# Side-chain preferences of a minibinder against diacylglycerol kinase zeta

The target is the DAGKc domain of human diacylglycerol kinase zeta: PLMKPLLVFVNPKSGGNQGAKIIQSFLWYLNPRQVFDLSQGGPKEALEMYRKVHNLRILACGGDGTVGWILSTLDQLRLKPPPPVAILPLGTGNDLARTLNWGGGYTDEPVSKILSHVEEGNVVQLDRWDLHAEP

The starting design is a minibinder of 93 residues: RILAVRRRLRELARGDPDLPDMAIIGAGKEPGRFTFVIPPGRDPIDAARRVLRRALRDAGANPNVSLEDITVTPYVPPDADDDPDRRVNLIAP

Co-folded model of the target and the binder:
């Protein structure tokens, strides 16, 4: 099948050893240049490298904070249109993944099935808001 | 008191199953600032107040003291245009 451009970002601190194991699983299916360990720098350098890829999809492996980190980096880089982001929930704090039907945590699904869902999934838009509590 | 609320919000961002229409996706670089997402068309102020009221009750604090110091504004990316795109593109399987 035709390979779609995909970047996978993994937060290795999520879910104990889940992050490290999932990186190895992805490397069976993806070029090492597509899989990034967020502990070795944020997503900025990888996203810069793929800036000109217009049909890129992103898979964020982690919790809500990992997704937020990737989204804010897309803002900083001013990628227009921003690549859509799928979620593989790791550890705890997976409200966004749960809301989007990716589940509340990783249940050892085959990585090939996860990758198919990222490739075939529908783009959904949500609104972002800032909450500020003054002293 | 204000610091306790800010800490509780960060803890709630880690996944409270009682908040079905809202996800907190990051603490801002500024103290006491949080970014959250909701479906389009939902009232963001009502959503934020429900989250905070629940958090304060869970922490044993007085929610009436802290809720009046809260502001909710549309997200504005750094160096954004005058018409900031606060929407985000996500993928559902």
């Amino acid at each position: 099948p035709l390979m779609k451009p995909l970047l996978v970002f993994v937060n290795p601190k999520s879910g104990g050893n889940q992050g490290a194991k999932i990186i190895q699983s992805f490397l069976w299916y993806l070029n090492p240049r597509q899989v990034f360990d967020l502990s070795q720098g944020g997503p900025k350098e990888a996203l810069e490298m793929y800036r000109k890829v217009h049909n890129l999809r992103i898979l964020a492996c982690g919790g809500d904070g990992t997704v937020g980190w990737i989204l804010s980096t897309l803002d900083q880089l001013r990628l227009k249109p921003p690549p859509p982001v799928a979620i593989l929930p790791l550890g705890t704090g997976n409200d966004l993944a749960r809301t989007l039907n990716w589940g509340g945590g990783y249940t050892d699904e085959p990585v090939s099935k996860i990758l198919s869902h990222v490739e075939e999934g529908n783009v959904v838009q949500l609104d972002r808001w800032d909450l500020h509590a003054e002293p | 008191r204000i610091l306790a609320v800010r800490r509780r919000l960060r803890e709630l961002a880690r996944g409270d199953p009682d908040l079905p229409d809202m996800a907190i996706i990051g603490a801002g670089k500024e103290p006491g600032r949080f970014t959250f997402v909701i479906p389009p068309g939902r009232d963001p102020i009502d959503a934020a107040r429900r989250v905070l009221r629940r958090a304060l009750r869970d922490a044993g604090a007085n929610p009436n003291v802290s809720l009046e110091d809260i502001t909710v504004t549309p997200y504005v990316p750094p160096d954004a245009d005058d018409d900031p795109d606060r929407r985000v593109n996500l993928i559902a399987p």

The site centres on the target strand running from N122 to A133. Binder strands 2, 3 and 4 form backbone hydrogen bonds along it, while side chains gather around the target's L126, R128, W129 and L131. Strand 4 also reaches the target's P84, V85 and W102, and strand 1 lies against the target helix bearing D95 and L96.

All structures and changes in binding described here come from computation, not experiment. Each candidate carries a mutation in the binder and is compared with the template, meaning the best design up to that point.

## Strands 2 and 3 and the start of helix 1

The first candidate, T73R, is probably a poorer predicted binder than the starting design, which remains the template. Threonine and arginine make the same backbone hydrogen bond from strand 3 to the target's D130, and the new charge forms no salt bridge with it. Meanwhile, the binder's R33 loses its own salt bridge to D130, which may contribute to the result.

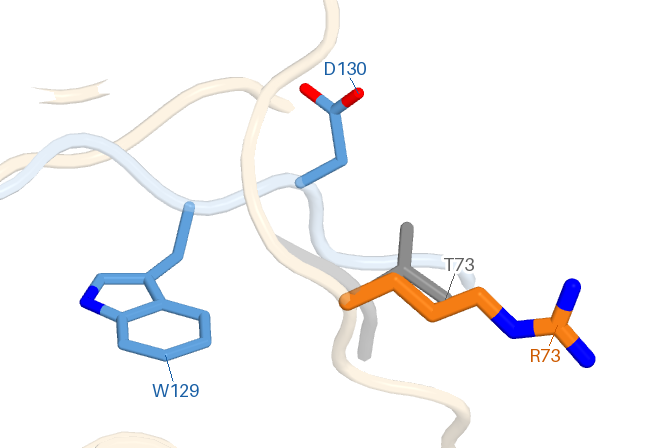
T73R beside target W129 and D130, with the old side chain in gray, the new one in orange and target residues in blue. These views use one predicted model apiece and draw its polar contacts as dashes; only those that persist from model to model count as bonds in the text.

With I2V, predicted binding is essentially unchanged, and the mutation is not kept. Isoleucine in helix 1 rests on the target's P135, whereas valine is modelled against its D64 and D95, with a backbone hydrogen bond to the latter. Such different contacts at no apparent cost suggest that this end of the helix has no strongly preferred location.

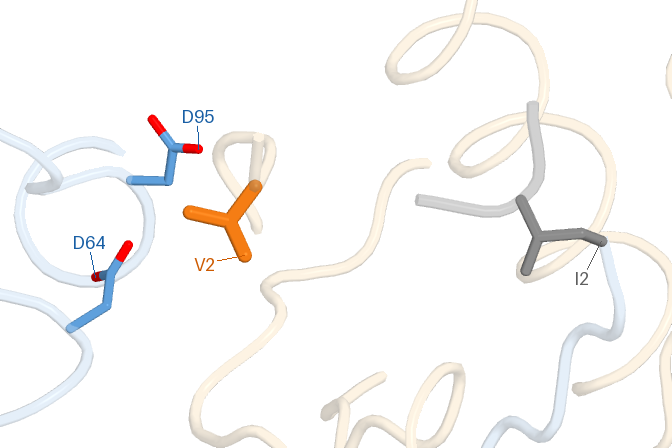
I2V with target D64 and D95, the old binder superimposed on the new pose.

I38H probably scores below the template and is set aside. This strand 2 position retains its backbone pairing with the target's D127, but histidine lacks the contact that isoleucine makes with the target's W129. A branched, nonpolar side chain may suit the strand here better than a polar ring.

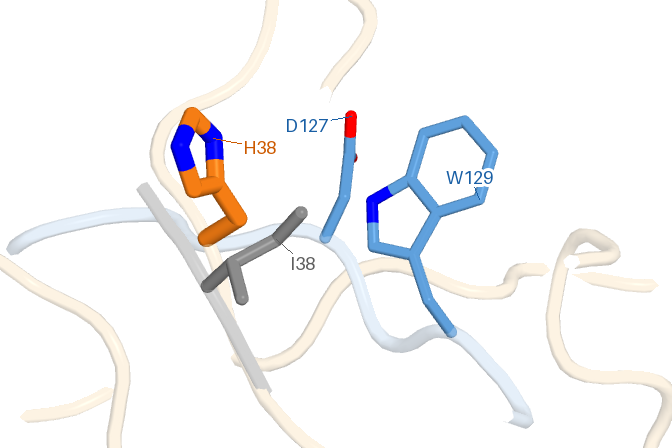
I38H near target D127 and W129.

## Strand 4

The N89V candidate scores about level with the template, so asparagine stays. Asparagine hydrogen-bonds to the target's Q125 and the backbone of its P82. Valine gives up those bonds and a contact with target V123, but touches P84 and Q125 and preserves the backbone pairing with V85. The polar side-chain interactions therefore appear dispensable.

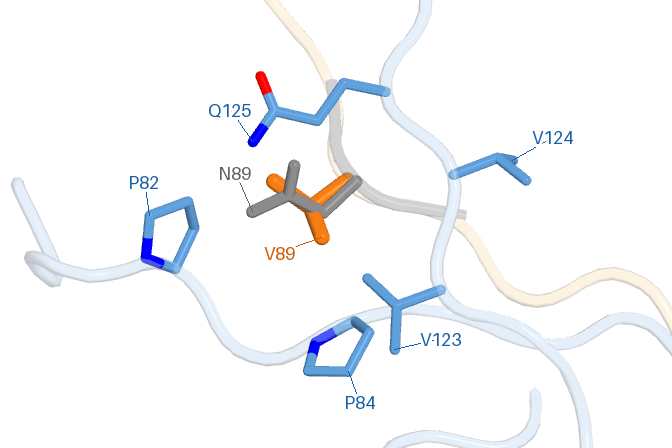
N89V among target P82, P84, V123, V124 and Q125.

L90A slightly improves the modelled interface and becomes the template. Leucine contacts a hydrophobic patch formed by the target's V85, L96, L100 and L126, while alanine reaches only L100 and keeps the backbone bond to V124. Elsewhere, the backbones of binder M22 and I24 gain hydrogen bonds to target T99 and D95, respectively. The smaller residue may let that segment settle differently, offsetting the lost packing.

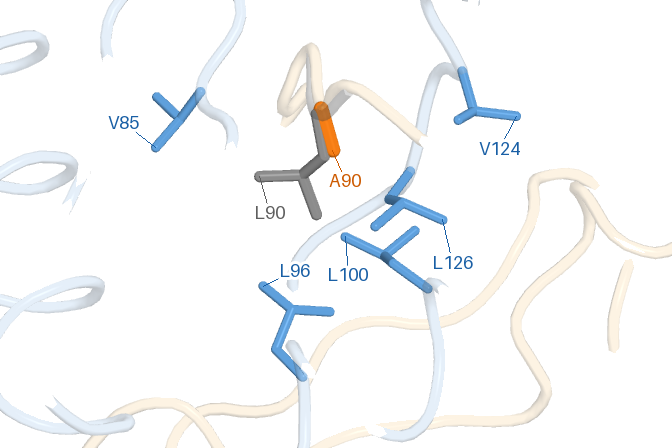
L90A with target V85, L96, L100, V124 and L126.

Enlarging the same position with A90V makes no appreciable difference to predicted binding, and alanine is retained. Valine adds packing against the target's V124 and L126, but the recently gained hydrogen bonds from binder M22 and I24 disappear. Filling more of this patch seems to bring no net benefit.

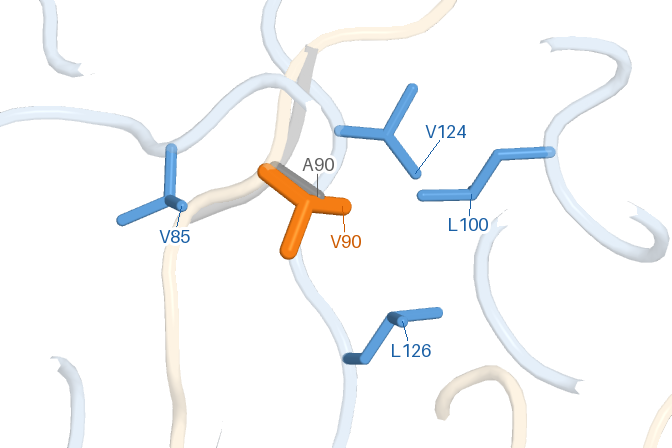
A90V with target V85, L100, V124 and L126.

N89R is expected to be a weaker binder than the template. Arginine preserves the contacts that asparagine makes with the target's P82, P84, V85 and V123, and adds packing against P82. No local loss explains the decline, although binder M22 and I24 again lose their hydrogen bonds. A long side chain may be hard to accommodate here without adjustments elsewhere.

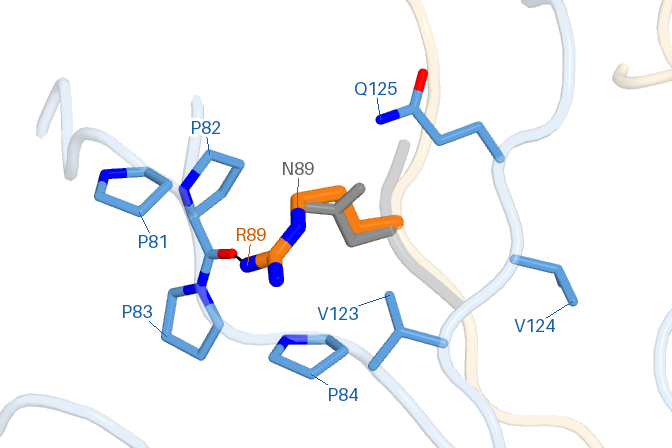
N89R with target residues P81 to P84 and V123 to Q125.

A90E scores about the same as the template and is not adopted. The pose shifts, and glutamate loses both the contact with target L100 and the backbone bond to V124, merely grazing the target's G65, W69 and S72. Because the arrangement differs, this tie is no evidence that the hydrophobic patch accepts a charge.

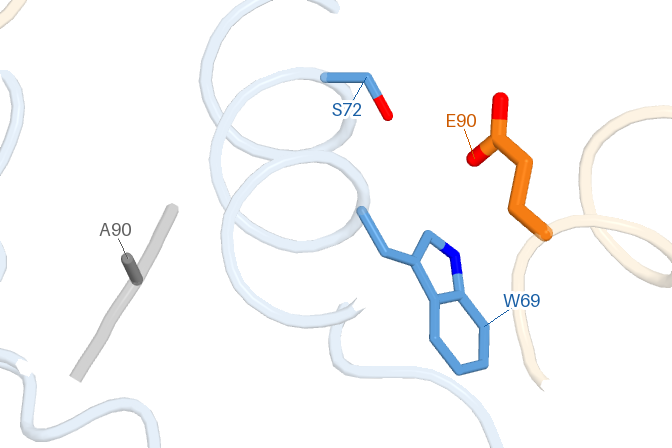
A90E near target W69 and S72, with the old binder overlaid on the new pose.

## Along the central target strand

The modelled interface deteriorates with T71H. Either residue joins binder strand 3 to the backbone of the target's H132, so the local contacts offer no explanation. Farther away, helix 1 gains contacts with the target's L131, A133 and P135, while binder P20, M22 and I24 lose interactions with target T99 and D95.

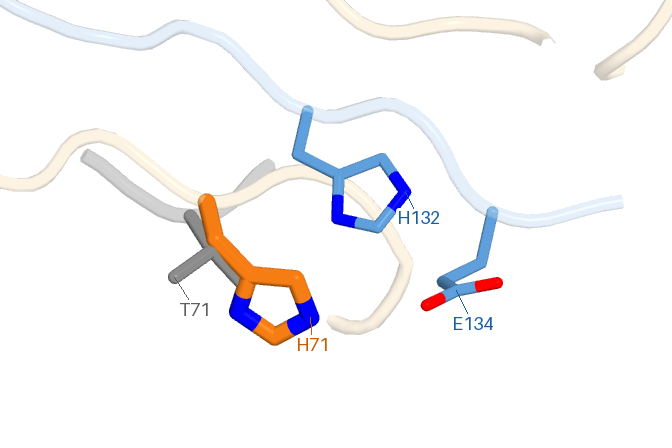
T71H alongside target H132 and E134.

R86H is a slightly better predicted binder and joins L90A in the template. In the loop before strand 4, arginine lies against the target's R128, whereas histidine keeps only the bond between their backbones. Histidine is mostly uncharged at neutral pH, so relief of repulsion between the arginines is a plausible reason for the gain.

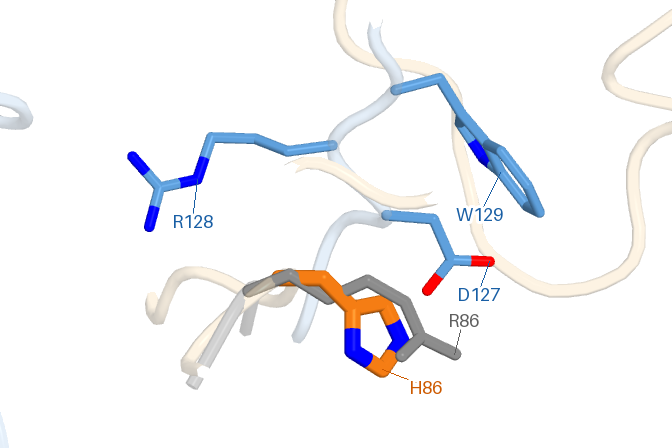
R86H next to target D127, R128 and W129.

Predicted binding is reduced by N89M. Methionine adds packing against the target's Q125 and loses the hydrogen bond to its P82 backbone. That loss is unlikely to be the whole cause, since valine lacks the bond without penalty and arginine keeps it yet fares worse. Although the templates differ, a preference for compact side chains fits all these variants.

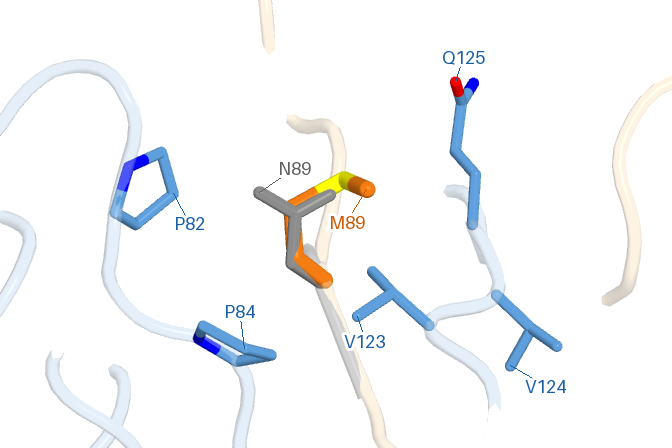
N89M among target P82, P84, V123, V124 and Q125.

R33H scores far above the template and is carried forward with L90A and R86H. On strand 2, histidine touches and hydrogen-bonds to the target's H132, just as arginine does. The differences lie elsewhere: binder R6 and R10 in helix 1 gain salt bridges to target D64 and D95, while some packing against target W129 and L131 is lost. The bridges may help, but they also appear with I38H, so they cannot alone explain so large a gain.

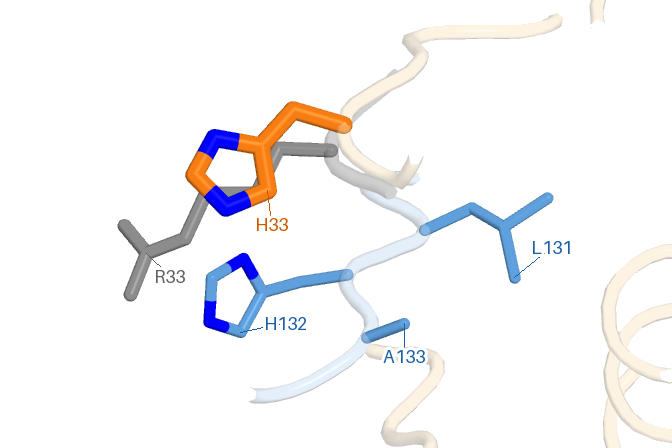
R33H beside target L131, H132 and A133.

P40K leaves predicted binding about where it was, and the template keeps proline. In the loop after strand 2, proline only brushes the target's Q125, L126 and D127. Lysine makes closer contact with Q125 and D127 and hydrogen-bonds to Q125, including through the backbone. Its greater flexibility may offset these additions.

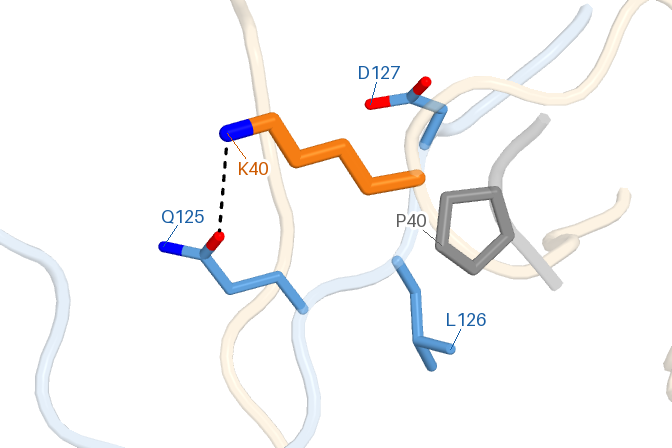
P40K near target Q125, L126 and D127.

The T71V candidate is neither a better nor a poorer predicted binder, and it is not retained. Valine maintains the backbone bond to the target's H132 and adds packing against H132 and E134. It has nearly the shape of threonine, so the result suggests that the hydroxyl group contributes little.

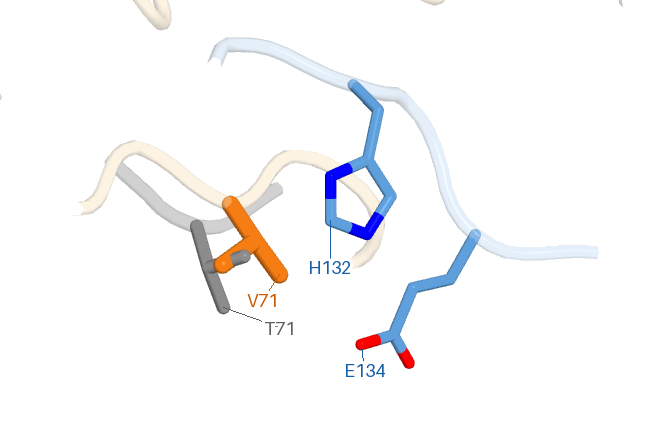
T71V alongside target H132 and E134.

V88Q is expected to be a much weaker binder. Valine on strand 4 sits against the target's L71 and R128 and pairs with the backbone of L126. Glutamine preserves these contacts and also presses against L126, but placing an amide among leucines plausibly carries a desolvation cost. The salt bridges from binder R6 and R10 to target D64 and D95 are lost as well.

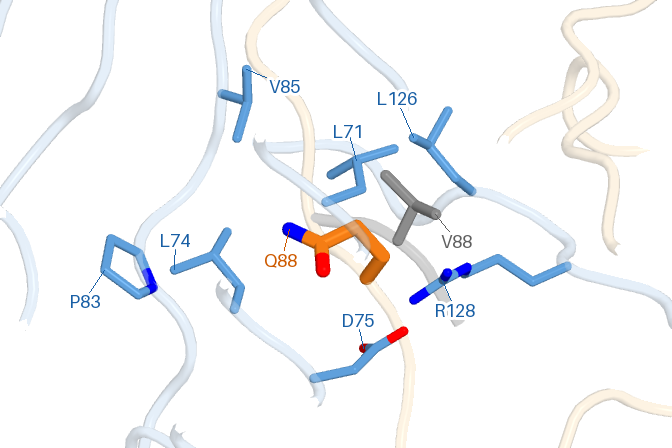
V88Q with target L71, L74, D75, P83, V85, L126 and R128.

## Helix 2 and strand 3

The modelled interface holds steady with P44M, which is not carried forward. Proline and methionine both rest against the target's W129 from helix 2, and the longer side chain finds no further partner. Binder R6 loses its salt bridge to target D64 without an overall penalty, which suggests that this bridge is not essential.

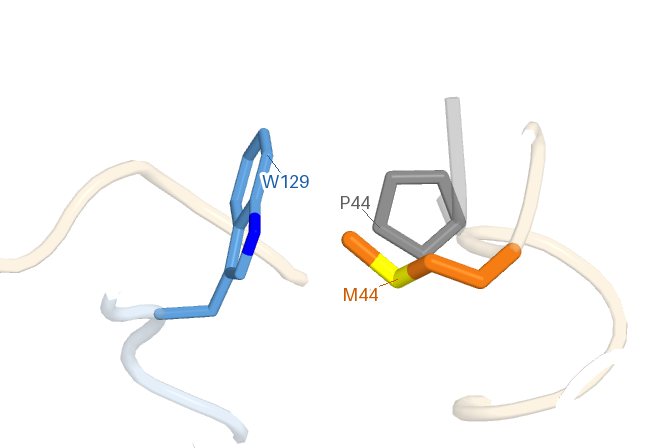
P44M beside target W129.

T71Q scores on a par with the template, so threonine remains. Glutamine makes the same backbone bond to the target's H132 and adds nothing locally. Position 71 thus appears to act mainly through its backbone. The poorer result for histidine may reflect its rigid ring or the earlier template that carried it.

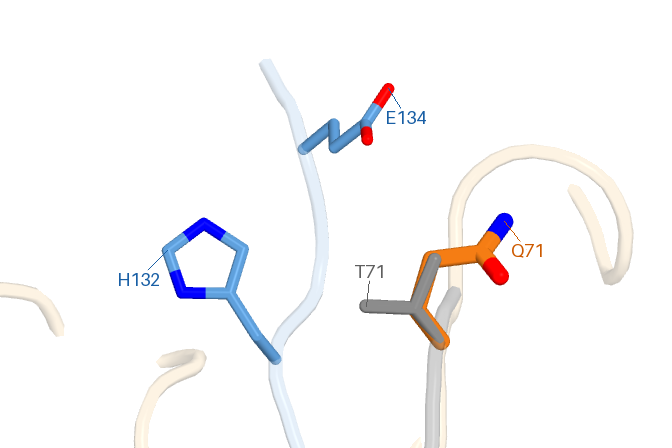
T71Q alongside target H132 and E134.

## The ends of strand 2

With G32Y, the modelled interface deteriorates sharply. Tyrosine keeps the backbone bond to the target's A133 and adds packing against A133 and P135, while helix 1 rearranges its contacts and binder R10 leaves target D95. Glycine can adopt backbone angles that are unfavorable for other residues, so the loop entering strand 2 may need that freedom or lack room for a ring.

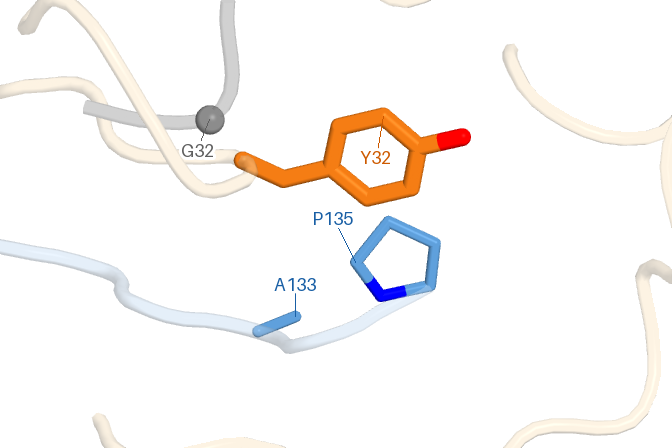
G32Y near target A133 and P135.

I38K is a far poorer predicted binder than the template. Isoleucine in this template makes only the backbone bond to the target's D127, and lysine adds a salt bridge to it, along with packing against D127 and W129. These local gains do not explain the outcome, although binder T35 and I45 lose contact with target R128 and W129. Taken with I38H, the result suggests that isoleucine supports the strand or the binder's own packing.

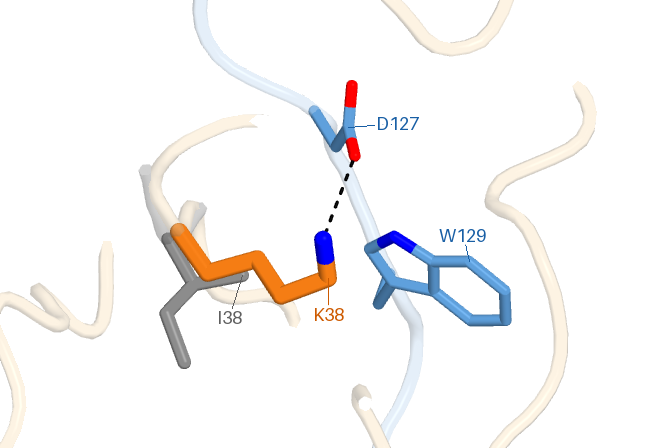
I38K near target D127 and W129.

## The interface as a whole

The best design combines L90A, R86H and R33H and is expected to be a far stronger binder than the starting design, with the largest step coming from R33H.

Its sequence is: RILAVRRRLRELARGDPDLPDMAIIGAGKEPGHFTFVIPPGRDPIDAARRVLRRALRDAGANPNVSLEDITVTPYVPPDADDDPDHRVNAIAP

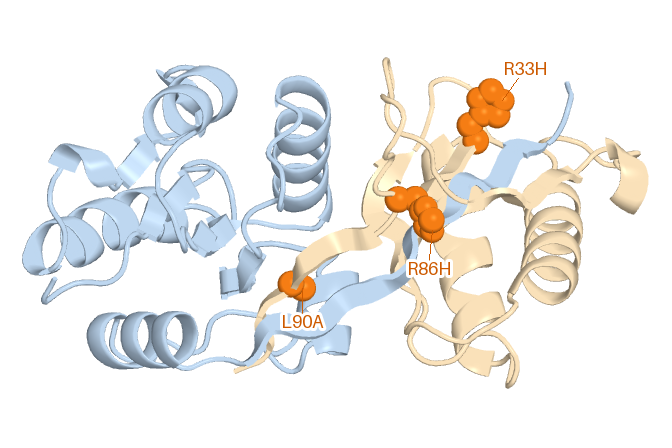
The whole final complex, with the target in pale blue, the binder in pale orange and the side chains changed by R33H, R86H and L90A as orange spheres.

The predictions favor a binder that pairs its backbone along the target from N122 to E134, using strands 2, 3 and 4 and their adjoining loops. In the best model, binder F36, V72, P74 and Y75 gather around target W129, and binder I91 lies against target V85 and W102. These binder positions are never mutated, so their importance is inferred from structure alone. Arginines in helix 1 complement the target's D64 and D95, although their salt bridges do not consistently track the outcome.

On strand 4, the models favor nonpolar valine at binder position 88, compact asparagine or valine at 89, and small alanine or valine at 90. Histidine is preferred to arginine slightly at position 86, beside target R128, and greatly at position 33, beside target H132. Glycine is best kept at binder position 32 and isoleucine at 38. Positions 2, 40 and 44 tolerate the replacements tried, and 71 accepts threonine, valine or glutamine.

The predictions weigh most heavily against tyrosine at binder position 32, lysine at 38 and glutamine at 88. They also disfavor long side chains at 89, histidine at 71 and, less certainly, histidine at 38 and arginine at 73. The most damaging mutations all add local contacts, so the modelled site appears to reward side chains that suit the local backbone and polarity over those that simply touch more of the target.